# Nanobody substitutions against a DUF4387 protein

The target is a bacterial DUF4387 domain-containing protein.

Target sequence: MATATQPLTAFAKVIRSKNSGPFELTFDVMFDEDAPYLFVKRSGVINVENVAAAYSIMASDVLVCTAFDAARAFKITIKRPVSSGDLMDRDVYGCQQHVPLTRLQIPA

Starting nanobody, numbered sequentially along the chain: QLQLVESGGGLVQAGGSMRLSCAASRNQRNYLVGWHRQAPGKQRELVAKIFYEIYVYADSVKGRFTISRDNTKNTVYLQMNSLKVEDTAVYYCAAEDIVTERTYWGQGTQVTVSS

Predicted starting complex, target first:
């Protein structure tokens, strides 16, 4: 049987991030058509547990993970990863904060 | 209200090739489209399906069959190569509307593979 999973970017039109507070990141996952939106929503892949795993954070650090049918979008807000005791800053480039979401695999 | 018309079936010798077509009465953008087959005395089984960049094949046909889509013609194809006698069946096109979850079926086309 051929593998049927595809990354979220195969379906979503736009995936972007913004700071929503000093320690919060908000992501928008937006679709321009109902079918790919509902296909991804029905898969259940966009959820608190998978977001937490993708960002190596606790589920309690996922503050919002909600679908908005009218906008064909998901809104996800997380507490920024804290680098306590770590000398390396994971946000060095800043513009790639949404990349872990782009790698979520949508099953058929 | 989606109408599906299969074509391209017929008689072919084992080892041969055949291409099935599934023409839709309108744009299939919202549909997960697939081919199913039913051999005499057996249950209908999935052969291949396509949605966006997702392609799924039954293990029995992987490497031999290819599903593809031409959105300008509202048509989905099944290219069948290296045909075997056990591929003999009525082949049905099915389209699932992802939005409503309704499934539409064509009337089927017979494929007969002779040894």
């Amino acid at each position: 049987m051929a593998t049927a999973t595809q990354p979220l970017t195969a379906f979503a039109k736009v995936i972007r991030s913004k700071n929503s507070g000093p320690f919060e990141l908000t992501f928008d996952v937006m679709f321009d058509e109902d079918a790919p939106y509902l296909f991804v929503k029905r898969s259940g892949v966009i959820n608190v547990e998978n977001v937490a795993a993708a960002y190596s954070i606790m589920a309690s650090d996922v503050l919002v993970c909600t679908a908005f049918d009218a906008a064909r979008a998901f809104k996800i807000t997380i507490k920024r990863p804290v680098s306590s005791g770590d000398l390396m800053d994971r946000d060095v480039y800043g513009c790639q904060q949404h990349v872990p979401l782009t790698r979520l695999q949508i099953p058929a | 209200q989606l109408q599906l018309v299969e074509s391209g079936g017929g008689l072919v010798q084992a080892g041969g090739s055949m291409r099935l077509s599934c023409a839709a009465s309108r744009n299939q953008r919202n549909y997960l489209v697939g081919w199913h087959r039913q051999a005499p005395g057996k249950q209908r089984e999935l052969v291949a399906k396509i949605f966006y960049e997702i392609y799924v094949y039954a293990d029995s046909v992987k490497g031999r069959f290819t599903i593809s889509r031409d959105n300008t013609k509202n048509t989905v194809y099944l290219q069948m190569n290296s045909l075997k006698v056990e591929d003999t069946a009525v082949y049905y096109c099915a389209a699932e509307d992802i939005v409503t979850e309704r499934t539409y079926w064509g009337q089927g086309t017979q494929v007969t593979v002779s040894s």

Every structure and binding outcome here is computed rather than measured.

## 1. Y52E and I54L

According to the prediction, Y52E with I54L makes the binder worse at holding the target. In the starting CDR2 loop, Y52 rests against target F11 and P36 and hydrogen-bonds to E33, while binder I54 touches target Q6, F11, F39 and A108. The variant has no reliable pose. Placing a charge against nonpolar residues may hurt, but the two substitutions cannot be separated.

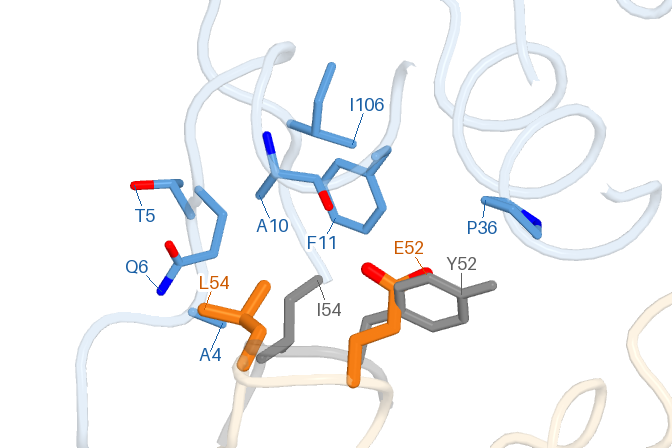
Y52E and I54L overlaid on the starting pose, with old side chains gray, new ones orange and target residues, including Q6, F11 and P36, blue. These views use one predicted model apiece and draw its polar contacts as dashes; the text goes by what most predictions agree on, which may be fewer bonds.

## 2. F51M and I98Y

Here F51M and I98Y are examined, and predicted binding is diminished. The ring of CDR2 residue F51 lies against target F11, A35, P36 and F39, and I98 in CDR3 shares part of that hydrophobic patch. Reshaping both may spoil the fit, though the new arrangement is uncertain. The starting design remains the current lead.

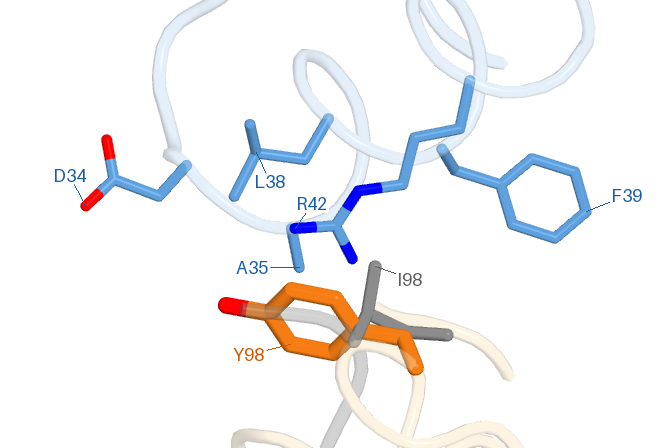
I98Y beside target A35, L38, F39 and R42.

## 3. V56Y and I98L

V56Y with I98L is predicted to make the nanobody bind far better. L98 keeps isoleucine's packing on target A35 and F39 but loses its backbone hydrogen bond to R42. In CDR2, Y56 only grazes target A108. Elsewhere, binder I54 gains target I106 and P107, and the salt bridge to target R42 passes from binder E101 to E96.

Leucine's different branching may help the loops settle, although neither substitution is tested alone. Both are carried forward.

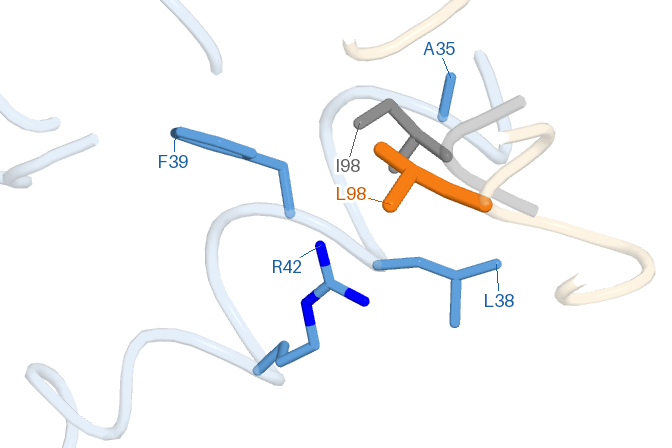
I98L beside target A35, L38, F39 and R42.

## 4. N30Q and Y55N

The computed effect of N30Q with Y55N is strongly detrimental. In the current lead, N30 in CDR1 hydrogen-bonds to target E33 and touches A35, while Y55 in CDR2 leans on target A4. Glutamine may overshoot its partner, and asparagine offers less packing surface than tyrosine, but there is no dependable structure to check either idea.

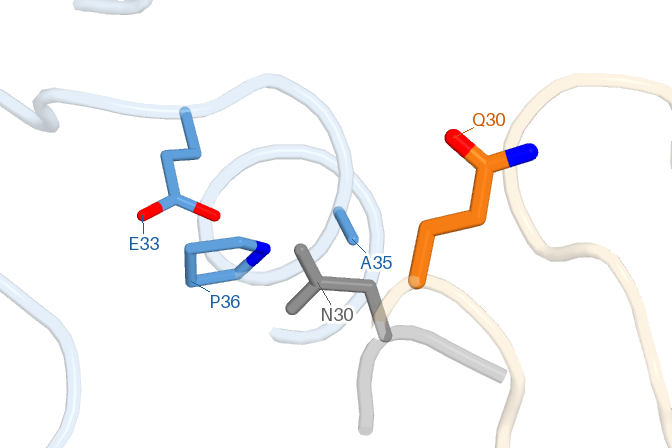
N30Q near target E33, A35 and P36.

## 5. K49V and Y55V

Modelling suggests that K49V with Y55V greatly hinders recognition of the target. These CDR2 residues normally meet target A108 and A4, respectively. The shorter valines might fail to reach, but the variant cannot be placed with confidence, so the cause stays open.

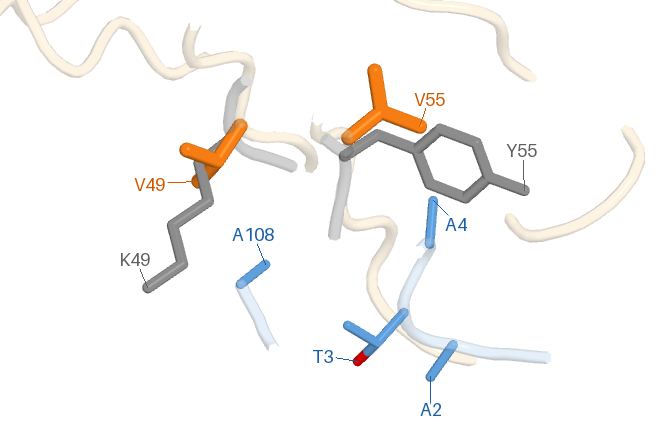
K49V and Y55V with target A2, T3, A4 and A108.

## 6. E53G and I54A

Predicted affinity increases over the current lead following E53G and I54A. Binder position 53 trades packing against target Q6 for a backbone hydrogen bond to it. A54 keeps only target A108 from isoleucine's broad footprint, while binder Y57 gains contact with target A2.

Smaller side chains and glycine's flexibility may let CDR2 sit more comfortably along the target's N-terminal stretch, offsetting the lost packing. Both substitutions join the current lead.

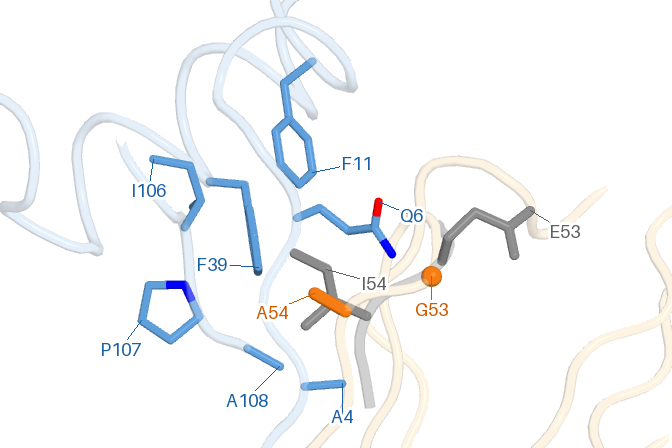
E53G and I54A among target Q6, F11, F39 and A108.

## 7. Y52A and E96Y

The prediction is that Y52A with E96Y leaves the binder far worse at holding the target. Alanine removes the ring covering target F11 and P36, and tyrosine removes the CDR3 charge that pairs with target R42. Either loss could matter, and no convincing pose emerges to distinguish them.

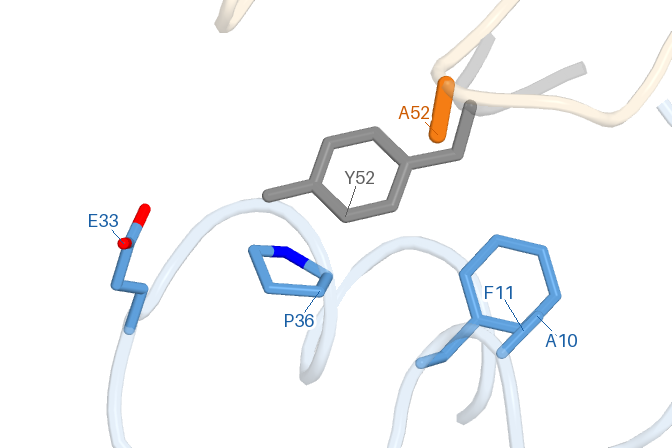
Y52A near target A10, F11, E33 and P36.

## 8. Y55T

Y55T is examined alone, and it enhances predicted binding. The backbone hydrogen bond between binder position 55 and target A4 survives, and tyrosine's packing gives way to a hydrogen bond from threonine to that same residue's backbone. Binder Y56 loses contact with target M1.

A short hydroxyl-bearing side chain seems well suited to this exposed main chain. The valine tried earlier has a similar shape but cannot make that bond. T55 is carried forward.

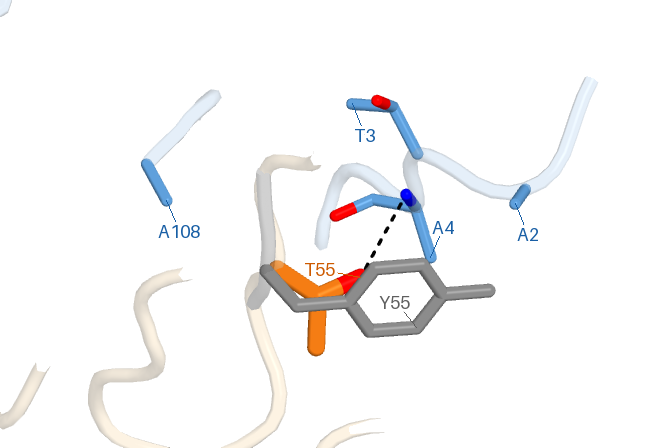
Y55T alongside target A2, T3, A4 and A108.

## 9. Y57W and E96Y

With Y57W and E96Y, the nanobody is expected to bind about as well as before. In CDR2, W57 keeps packing on target A2 and T3, adds A4, and makes a backbone hydrogen bond with A2 instead of T3. Y96 gives up the salt bridge and only brushes target R42.

New backbone hydrogen bonds, from binder T55 to target T3 and binder L98 to target R42, may compensate. The current lead is unchanged, but this tolerance of E96Y points to Y52A as the likelier problem in variant 7.

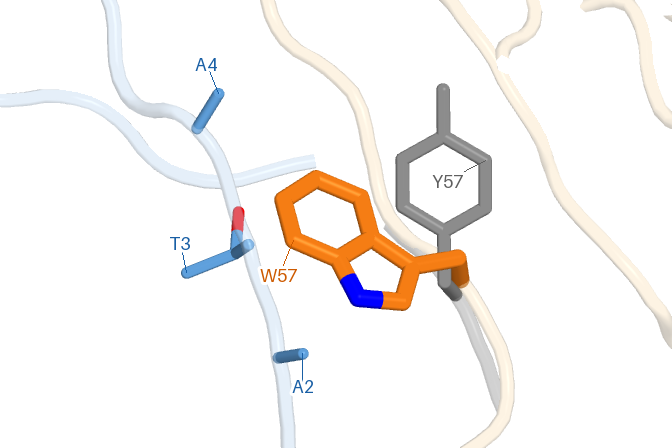
Y57W alongside target A2, T3 and A4.

## 10. N30D and L98S

N30D with L98S has a strongly unfavorable effect on modelled binding. Aspartate brings a negative charge where asparagine hydrogen-bonds to the acidic target residue E33, and small, polar serine replaces the leucine covering target A35 and F39. Repulsion and lost hydrophobic contact are both plausible, though the pose is unresolved.

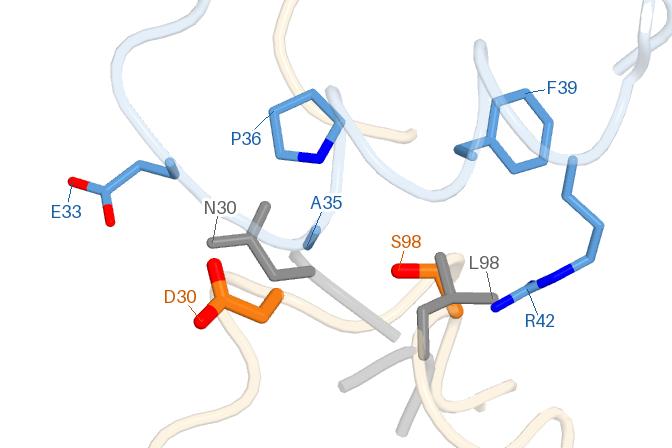
N30D and L98S with target E33, A35, F39 and R42.

## 11. N30D and Y52E

The model suggests that N30D with Y52E severely hinders recognition. D30 still touches target A35, but its hydrogen bond is gone and its charge sits close to target E33. E52 retains target F11 and loses P36. Binder A54 gains target F39, which apparently cannot make up for the likely repulsion and the missing ring.

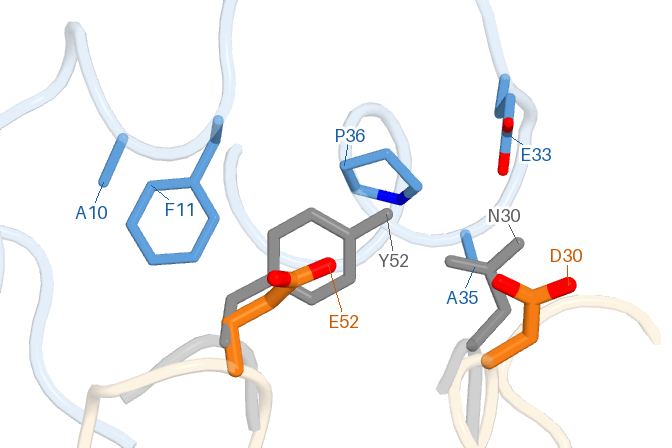
N30D and Y52E near target F11, E33, A35 and P36.

## 12. F51I and A54M

Relative to the current lead, computed affinity falls sharply after F51I and A54M. Isoleucine lacks the flat face that F51 presents to target F11, A35, P36 and F39. Methionine adds bulk where A54 meets target Q6 and A108. Without a trustworthy pose, poorer packing and crowding remain possibilities only.

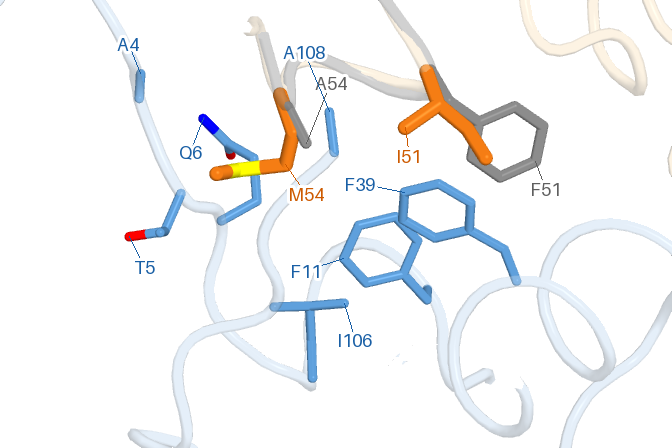
F51I and A54M overlaid on the earlier design's pose, near target Q6, F11, F39 and A108.

## 13. L98Y

According to the prediction, L98Y alone weakens the binder's hold. Tyrosine keeps target F39, leaves A35 and reaches L38 and R42, adding a backbone hydrogen bond to the latter. Binder V99 shifts from target L38 to D34 and A35, and binder E101 replaces E96 in the salt bridge to target R42.

The larger ring seems to push CDR3 into a less favorable arrangement despite its new contacts. Leucine stays.

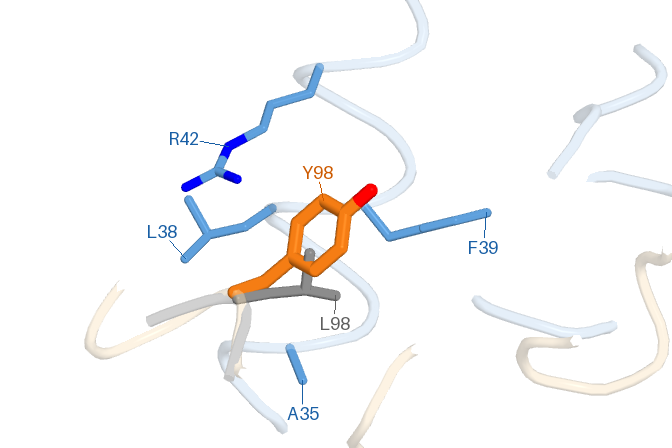
L98Y beside target A35, L38, F39 and R42.

## 14. Y52E and A54L

Here Y52E is paired with A54L, and predicted binding is greatly diminished. Glutamate again replaces the ring on target F11 and P36, while leucine enlarges the side chain facing target Q6 and A108. The new contacts are uncertain. Every variant lacking binder Y52 fares worse, which suggests the ring matters, although each carries another substitution.

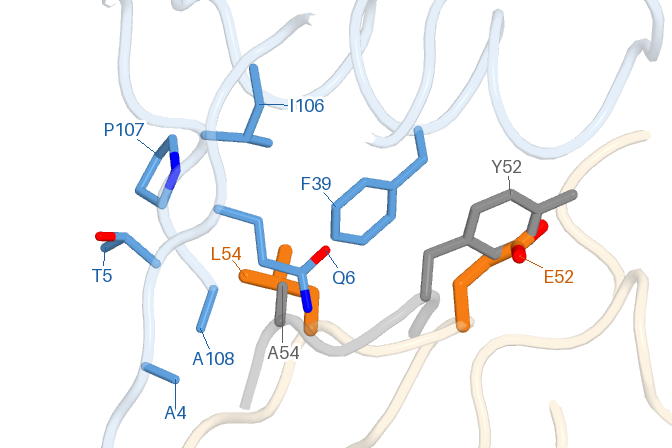
Y52E and A54L with target Q6, F39, I106 and A108.

## 15. F51I and Y57T

F51I with Y57T is predicted to make the nanobody bind far worse. CDR2 loses one ring from the hydrophobic patch around target F11 and F39, and another from target A2 and T3. No reliable complex results. F51I is shared with variant 12, making it a suspect without isolating it.

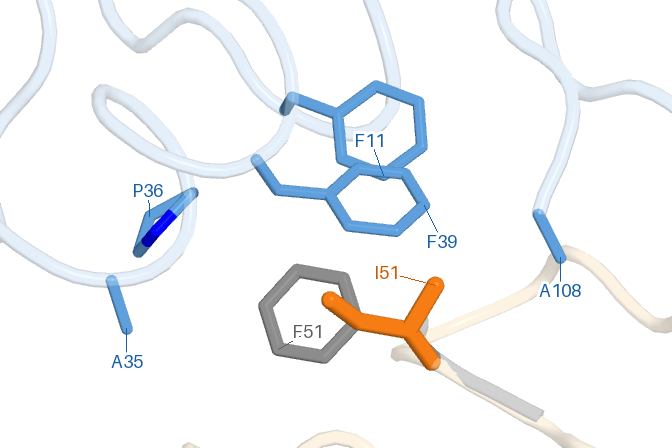
F51I overlaid on the earlier design's pose, near target F11, A35, P36 and F39.

## 16. L32I and E96Q

The computed effect of L32I with E96Q is roughly neutral. In CDR1, I32 settles against target F39, which leucine only skims. Uncharged Q96 has no lasting target contact, but target R42 gains a salt bridge from binder E101 and a backbone hydrogen bond from binder L98. The arginine appears able to switch partners. Neither substitution is kept.

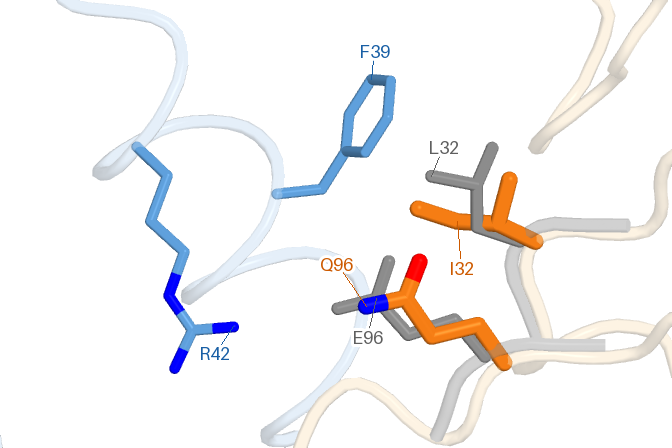
L32I and E96Q near target F39 and R42.

## The final design

The best design is variant 8, carrying E53G, I54A, Y55T, V56Y and I98L. It is predicted to bind far better than the start, with a confidently modelled interface.

Final sequence: QLQLVESGGGLVQAGGSMRLSCAASRNQRNYLVGWHRQAPGKQRELVAKIFYGATYYADSVKGRFTISRDNTKNTVYLQMNSLKVEDTAVYYCAAEDLVTERTYWGQGTQVTVSS

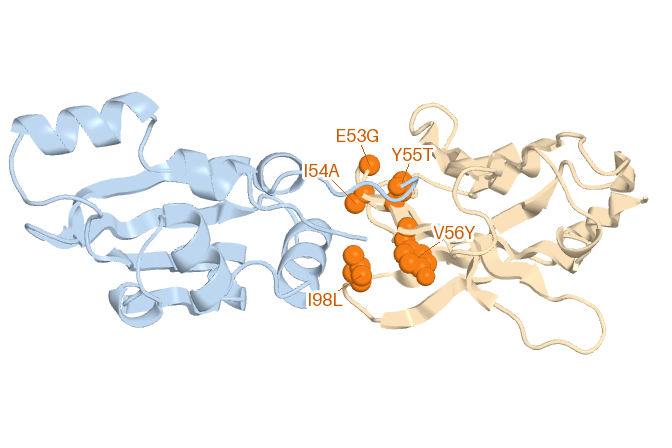
The final complex, with the target pale blue, the binder pale orange and side chains that differ from the start as orange spheres.

## What this target wants from a binder

The predictions favor hydrophobic cover for target F11, A35, P36 and F39, supplied by aromatic rings at binder positions 51 and 52 and leucine at 98. Binder V99 extends that cover to target L38. Along the target's N-terminal stretch, they favor the binder's small G53 and A54 as a pair, a hydrogen-bonding threonine at 55, and tyrosine or tryptophan at 57.

Target E33 is met by the binder's positive R29 and neutral N30. Target R42 pairs with binder E96, though that salt bridge appears replaceable.

The predictions argue against tyrosine at binder position 98. On the less direct evidence of paired substitutions, they also discourage acids at 30 or 52, losing the ring at 51 or 52, enlarging A54, and serine at 98.